Designing a nanobody against a cyanobacterial two-component protein

A surface that mixes charged and oily side chains poses a double problem: a binder must cover the nonpolar groups while giving partners to the charges it shields from water. The site studied here, on a two-component hybrid sensor and regulator from Cyanobacteriota, was of this kind. A helix rich in carboxylates lay beside a strand region bearing both hydrophobic and basic residues.

The target sequence, possibly a single domain of the protein, was: MVSHPGSFESAAIHVLLVEDNPDDAVLIRRTFLRAGREHWKLAQVERLEEAISICKEYRADTGQNFDVILLDLRLPDSTGLETVVRFRRAVPDVPVVVITAIDDEDLALASIRAGVQDYLTKDDITIQQLLRSVRFAIERSAALSQN

The starting nanobody was: QVQLQESGGGLVQPGSSLRLSCAASGFTFSKHSMHWVRQAPGKGPEWVSIITSDSSFTNYATSVKGRFSISRDNPSKTLYLQMNSLRPEDSAVYYCARFKLEYGPGSIELNRFEYRGQGTQVTVSS

Computed backbone of the complex, before any changes:
């Protein structure tokens, strides 16, 4: 739905967090709660299969996609590059930013080549870096879908 | 008033098949994804399967994949679960469910298992 920006409703940005660690999830949620300019709506699942299912359910029920997926690569049901490949194959139209404790340059490069928008390590990111990466991923994905 | 009514459960031997049905009313069935969830005594709910509103996507818990099949008939507002090769560990009360994806005020989590029926008992024993 196209609405008049800023007069009645702010544009909501729908984020799906795929993270099984509750402490990490709390930290990421706080990042978006502190973001003052956007209206963020964050949903969370803990498993890759749940992420695929909720994306399919959300699209079927609302006609919309999540704007971005924040994907951990260590999940109870999938680890490493396979997590990226399986998600991208099942949900190809939604931009993915990897956020993970795995600090592996080869895995990061392989993930980018497999189509994720960015690869962030949990120990190295700041609030501003995370928000900037997410904003860029959404913008870049929107630009590519126009072509 | 969303209403869901499960039926088709029973007592069967291992290796048997059962077909569960779920009659839906009080909402536009054809616009919602539907789920099956089960709960064994003394355990928490276990998600079993999903089917999207147009049946374009289905998925299953690993424990039932290849043995169970979800389907729906939107004109009759009915959800089905075909259960083949039943095992004792499949014994549970089975619920059909409609998830509601909802963000509360300032909320950062979706609600799950918003609506379910009374359930139908499936017991698999030798």
């Amino acid at each position: 739905m196209v609405s008049h920006p800023g007069s009645f409703e702010s544009a909501a940005i729908h984020v799906l967090l795929v993270e099984d660690n509750p402490d990490d999830a709390v930290l990421i949620r706080r990042t978006f709660l502190r973001a003052g300019r956007e209206h963020w709506k964050l949903a969370q699942v803990e498993r890759l299969e749940e992420a695929i299912s909720i994306c399919k359910e959300y699209r079927a029920d609302t006609g919309q996609n999540f704007d971005v997926i924040l994907l951990d690569l260590r999940l109870p049901d999938s680890t490493g590059l396979e997590t990226v490949v399986r998600f991208r194959r099942a949900v190809p139209d939604v931009p993915v930013v990897v956020i993970t404790a795995i600090d592996d340059e080869d895995l990061a490069l392989a993930s980018i080549r497999a189509g994720v928008q960015d690869y962030l390590t949990k120990d190295d990111i700041t609030i501003q870096q995370l928000l900037r990466s997410v904003r860029f991923a959404i913008e870049r994905s929107a630009a590519l879908s126009q072509n | 008033q969303v209403q869901l009514q499960e039926s088709g459960g029973g007592l069967v031997q291992p290796g048997s098949s059962l077909r569960l049905s779920c009659a839906a009313s009080g909402f536009t069935f054809s616009k919602h994804s539907m789920h099956w969830v089960r709960q064994a005594p003394g355990k928490g709910p276990e998600w079993v399967s999903i089917i999207t509103s147009d049946s374009s996507f289905t998925n299953y818990a690993t424990s039932v994949k290849g043995r169970f099949s979800i389907s729906r008939d939107n004109p009759s507002k009915t959800l089905y679960l075909q259960m083949n090769s039943l095992r004792p560990e499949d014994s549970a009360v089975y619920y059909c469910a409609r998830f509601k994806l909802e963000y509360g005020p300032g909320s950062i989590e979706l609600n799950r298992f918003e609506y379910r029926g009374q359930g139908t008992q499936v017991t698999v024993s030798s």

All structures and binding effects described here were predicted by a model, and experiments might show otherwise. Residues are numbered sequentially along each chain, not by an antibody scheme.

At the start, the nanobody's CDR1 and CDR2 loops lay along the target helix from E49 to D61, while CDR3 reached toward target H14, R29 and the strand from K41 to A43. Each round mutated the reference, meaning the best nanobody so far, and was compared with it. Mutations were carried forward only when the variant became the new reference.

1. The first round combined S53E and N59S in CDR2 with R112H in CDR3. Binder N59 had hydrogen-bonded to target E49 and S53, while binder S53 and R112 grazed target A60 and I54, respectively. The variant ranked lower and could not be placed reliably on the target. Shortening a hydrogen-bonding side chain or adding a carboxylate near an acidic helix may have been responsible.

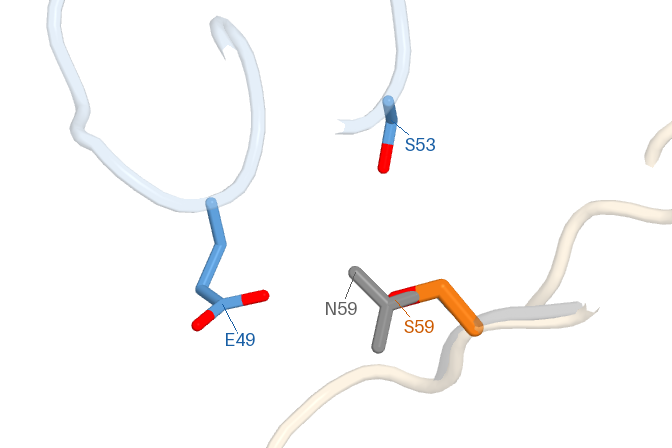
N59S is shown near target E49 and S53, with the old side chain gray, the new one orange and target residues blue. In every panel, a dashed line is a polar contact in that particular model; the discussion ignores those that don't recur across predictions.

2. S56D changed a CDR2 residue with no lasting contact, and Y103F changed a CDR3 residue that rested against target H14 and K41. The calculation favored the pair, which became the reference. F103 kept those neighbors and added target L42, A43, Y58 and F66, while binder I108 left L42. D56 remained unengaged. Losing the hydroxyl plausibly let the ring settle into a largely nonpolar patch, although neither mutation was tested alone.

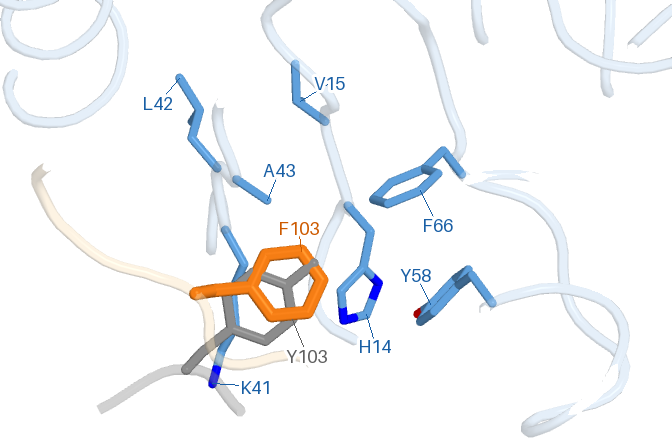
Y103F is shown among target H14, K41, L42, A43, Y58 and F66.

3. F57W in CDR2 accompanied K100R and L101I in CDR3. F57 had lain against target I52, S53 and K56, L101 had touched target Y58, and K100 had no regular partner. The variant ranked about level with the reference and was not kept. W57 covered the same residues, R100 stayed free, and I101 also reached target I54. These conservative exchanges apparently preserved the interface.

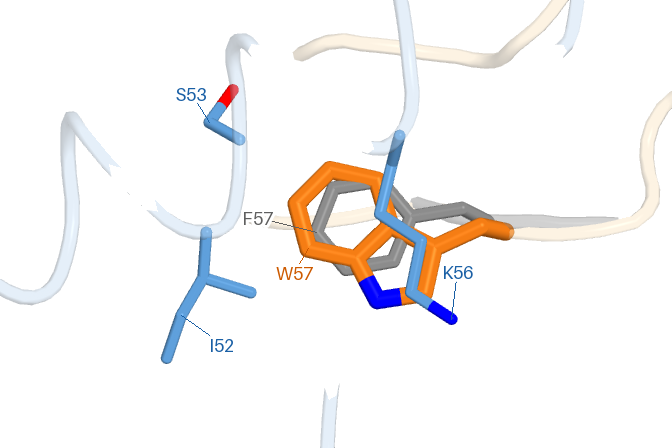
F57W is shown beside target I52, S53 and K56.

4. S33K in CDR1 and S53I in CDR2 replaced serines that, in the reference, both hydrogen-bonded to target D61. Binder S33 also touched target E57, and binder S53 bonded to the backbone of target A60. This design scored far below the reference. No dependable pose emerged, perhaps because larger side chains crowded the helix while removing the hydroxyls that served D61.

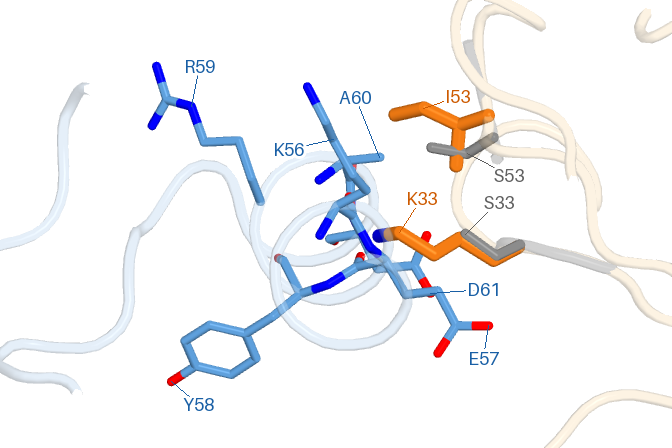
S33K and S53I are shown along target residues K56 to D61.

5. F99A and F103V removed aromatic rings from CDR3, the first from against target E57 and the second from the patch around target Y58 and F66. The calculation disfavored the change. A99 only brushed E57, and V103 kept just marginal contact with target K41 and L42. Valine was probably too short to fill the patch, though the alanine could also have contributed.

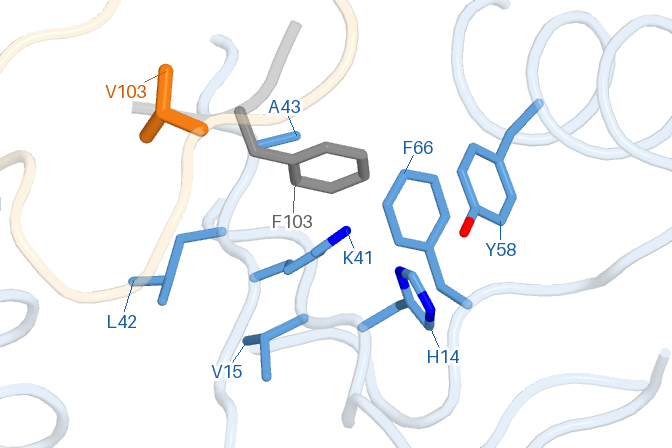
F103V is shown with target H14, K41, L42, A43, Y58 and F66.

6. K31H in CDR1 was paired with R112I. K31 had scarcely reached target D61, whereas R112 formed a salt bridge with target E57 in the reference. The variant ranked far lower, and its position on the target was uncertain. Both mutations withdrew positive charge from beside the acidic helix, and isoleucine could not replace the salt bridge, which offered a likely explanation.

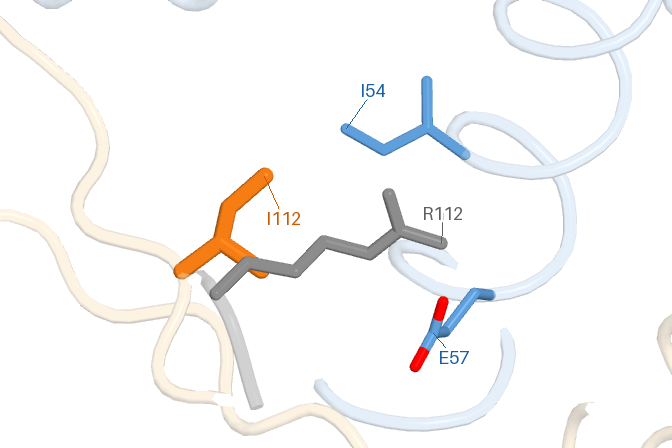
R112I is shown near target I54 and E57.

7. This round introduced H32Y in CDR1, T58I in CDR2 and F103Y. H32 had grazed target D61, T58 had no stable contact, and F103 occupied the nonpolar patch. The combination was strongly disfavored. Y32 and I58 were as peripheral as their predecessors, but Y103 retained only target K41. The hydroxyl may have been hard to accommodate in this arrangement, or the other mutations may have acted indirectly.

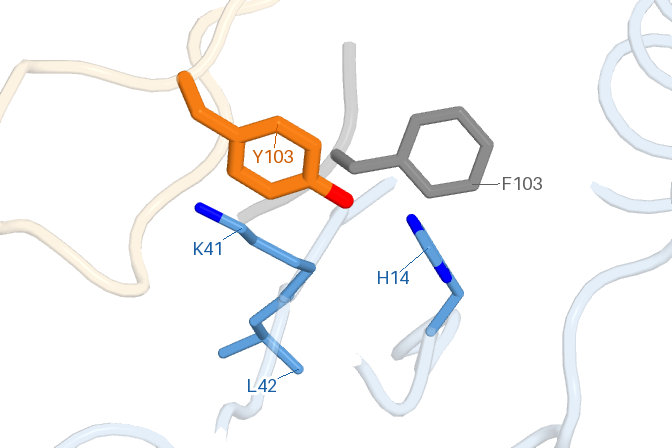
F103Y is shown with target H14, K41 and L42.

8. H32N and F57R altered the light contact with target D61 and the ring lying over target I52, S53 and K56. The result scored far below the reference, with no trustworthy model of the complex. Arginine at 57 would have traded an aromatic face for a positive charge near K56, a plausible source of the penalty.

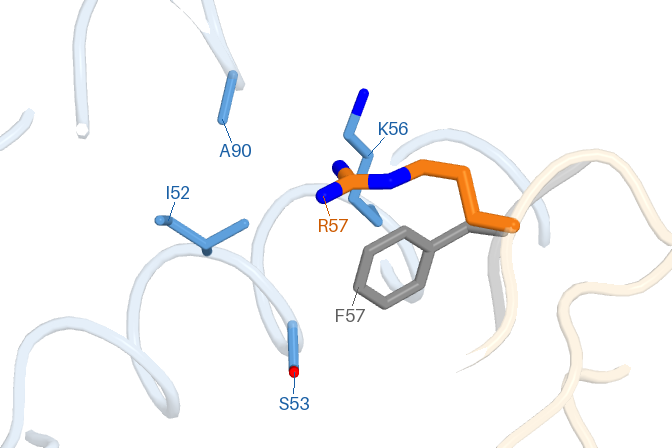
F57R is shown beside target I52, S53, K56 and A90.

9. F99L, F103Y and P105D all fell in CDR3, where F99 had met target E57, F103 had filled the patch, and P105 had skimmed target R29. The variant ranked far lower. Its binding geometry was unresolved, so contacts could not explain the result. Replacing a rigid proline along with both phenylalanines may have changed the loop's shape.

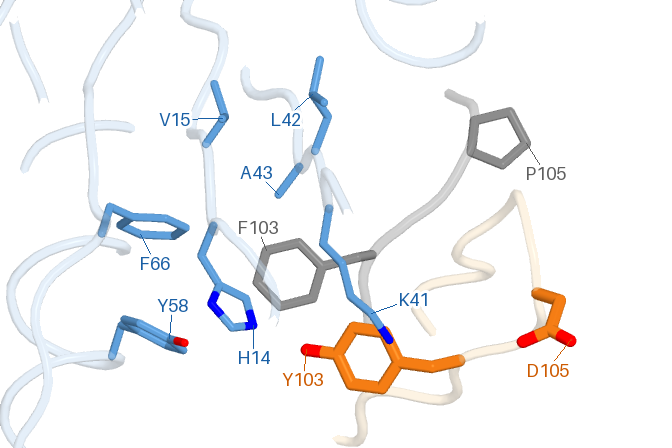
F103Y and P105D are shown with target H14, K41, L42, Y58 and F66.

10. S33H was combined with I108N in CDR3. S33 had hydrogen-bonded to target D61, and I108 had leaned on target A43. The calculation strongly disfavored this pair and found no reliable placement. Histidine may have been too bulky beside the helix, and asparagine too polar for the contact with alanine.

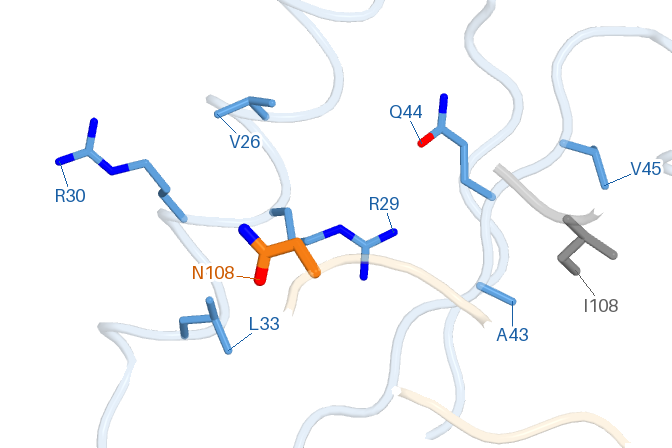
I108N is shown near target R29, L33, A43 and V45.

11. S53A and N59R changed CDR2 residues that hydrogen-bonded to the helix, the serine to target A60 and D61 and the asparagine to target E49. The design scored below the reference. In a shifted pose, R59 formed salt bridges with target E49 and E50, and the CDR3 backbone bonded to target L42. However, A53 had no lasting partner, and binder S33 lost its bonds to D61. The new interactions seemingly did not repay the losses around D61.

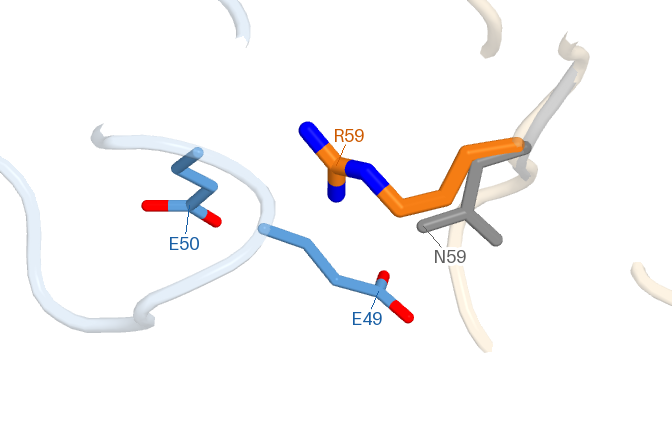
N59R is shown with target E49 and E50.

12. D54Q changed a CDR2 residue at the fringe of target A60, while F103D replaced the ring in the nonpolar patch. The variant ranked far lower and had no well-defined pose. Burying a carboxylate among hydrophobic groups is costly, which made D103 the likelier cause.

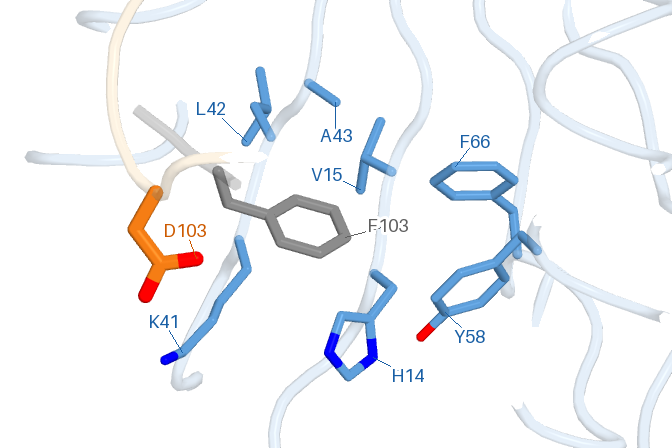
F103D is shown among target H14, L42, A43, Y58 and F66.

13. F99H and F103P again exchanged the rings that contacted target E57 and the patch. They were strongly disfavored, and the complex could not be modelled with confidence. Proline offers less surface than phenylalanine and restricts the backbone, so both packing and loop shape may have suffered.

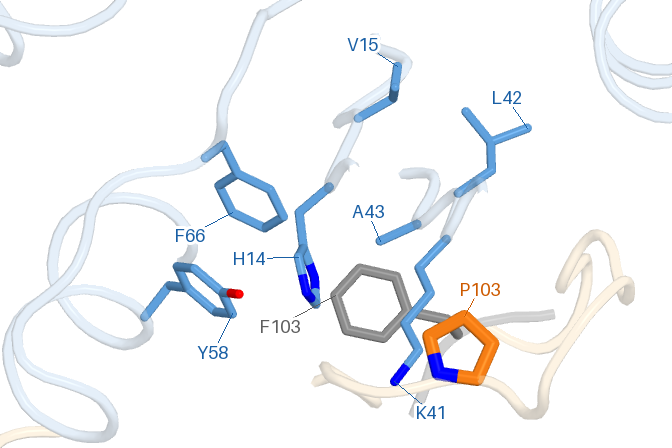
F103P is shown with target H14, K41, L42, Y58 and F66.

14. N59S and F103S put serine in place of the amide bonded to target E49 and the ring seated in the patch. This variant scored far below the reference. No clear pose was obtained. Serine was presumably too small and polar at 103, and possibly too short at 59.

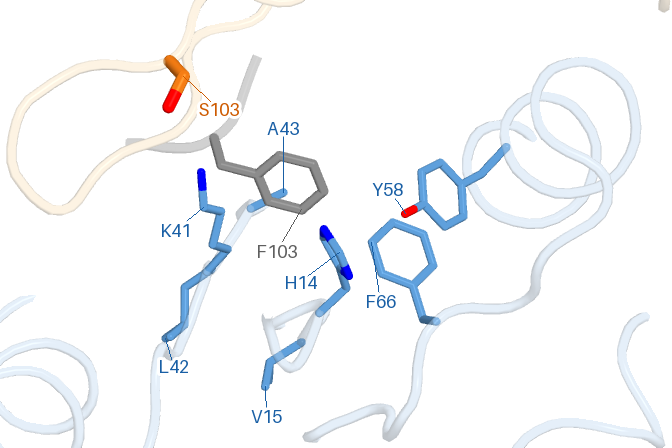
F103S is shown near target H14, L42, A43, Y58 and F66.

15. F99A and L101I were next made together. F99 had rested on target E57, and L101 on target Y58. The variant ranked higher and became the reference. A99 hardly touched E57, but I101 now spread across target I54, E57 and Y58. Removing the ring may have made room for the branched isoleucine against the helix. Each mutation had appeared in another combination without a gain, in round 3 or 5, so neither could be credited alone.

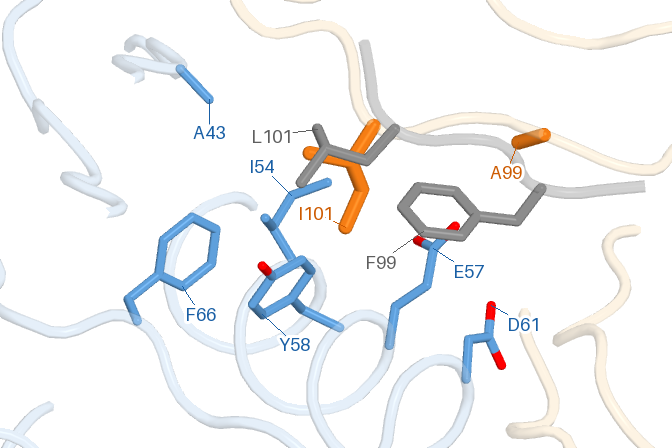
L101I and F99A are shown with target I54, E57, Y58 and D61.

16. S33T and H35R in CDR1 were joined by P105Y. S33 had bonded to target D61, while H35 and P105 only brushed target E57 and R29, respectively. The calculation strongly disfavored the set. T33 preserved the serine's contacts, Y105 grazed target L33, W40 and K41, and R35 formed a salt bridge with E57. Meanwhile, binder R112 lost its own bridge to E57, and binder S53 lost its bond to target A60. The new arginine may simply have displaced an established partner.

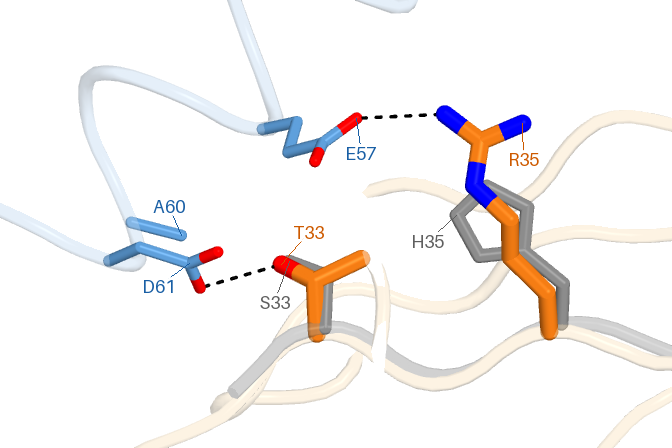
S33T and H35R are shown beside target E57, A60 and D61.

17. S33G was tried with E102T in CDR3. S33 had engaged target E57 and D61, and E102 had lightly touched target L42 and A43. The design ranked far lower, with no convincing placement. Glycine would have removed the hydroxyl near D61 and might have loosened CDR1, but its effect could not be separated from that of E102T.

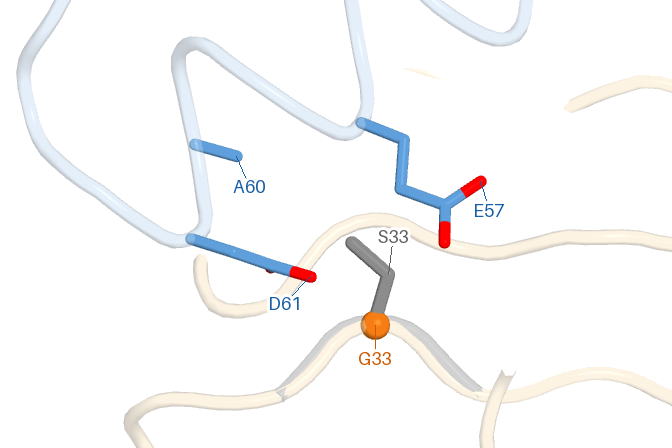
S33G is shown near target E57, A60 and D61.

18. F57W and F103Y were combined with E114A in CDR3. F57 had covered target I52, S53 and K56, F103 had filled the patch, and E114 had no persistent contact. The variant scored above the reference and replaced it. The pose shifted: W57 lay on target S53 and K56, while Y103 touched target H14 and hydrogen-bonded to target Y58. Binder framework residue K65 gained a salt bridge with target E49, and the backbones of binder G104 and G106 bonded to target K41 and R37, although some CDR2 contacts were lost. Unlike in round 7, the tyrosine had a hydrogen-bond partner, which may explain why it was accommodated. A114 made no lasting contact, but removing a negative charge could also have helped near an acidic surface.

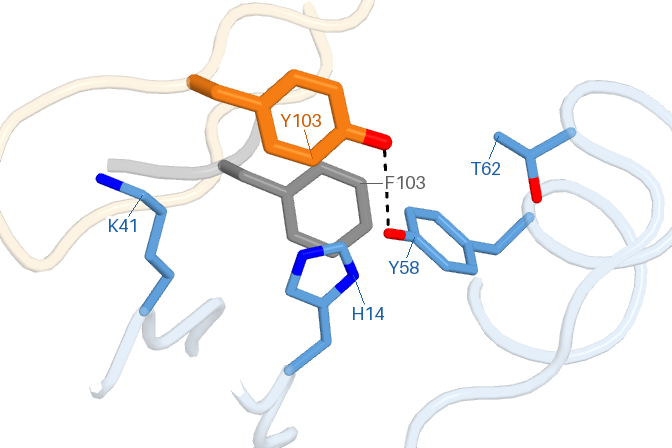
F103Y is shown with target H14, K41, Y58 and T62.

The design from round 18 was the best overall. It ranked far higher than the start, and its interface was predicted with confidence. It carried S56D, F57W, F99A, L101I and E114A, with position 103 restored to tyrosine.

Its sequence was: QVQLQESGGGLVQPGSSLRLSCAASGFTFSKHSMHWVRQAPGKGPEWVSIITSDSDWTNYATSVKGRFSISRDNPSKTLYLQMNSLRPEDSAVYYCARAKIEYGPGSIELNRFAYRGQGTQVTVSS

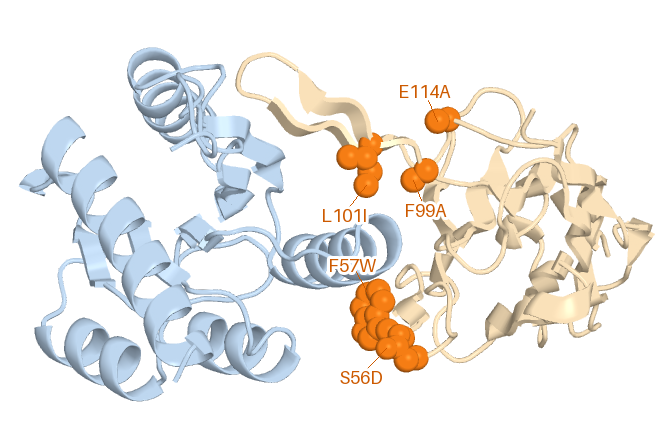
The final complex is shown with the target pale blue, the binder pale orange and side chains that differ from the start as orange spheres.

Along the acidic helix, the predictions favored well-placed polar partners: binder S33 for target D61, binder H35 and R112 for target E57, and binder N59 and K65 for target E49. Packing surrounded these bonds, with binder I50 and L110 against E57, an aromatic ring at binder 57 over target S53 and K56, and a branched aliphatic residue at binder 101 against target Y58. Isoleucine there was favored together with alanine at 99.

The patch formed by target H14, K41, L42, A43 and F66 called for hydrophobic cover. Binder F103 supplied it in one pose. In the final pose binder I108 did so, while Y103 bonded to target Y58 and the CDR3 backbone paired with target R37 and L42.

The calculation disfavored variants with a nonaromatic residue at binder 103, arginine at 35 or 57, asparagine at 108, or any tested replacement of binder S33, S53, N59 or R112. Because those mutations always came with others, these cautions remain inferences. Added salt bridges were also disfavored when they came at the expense of the existing bonds to target E57 and D61.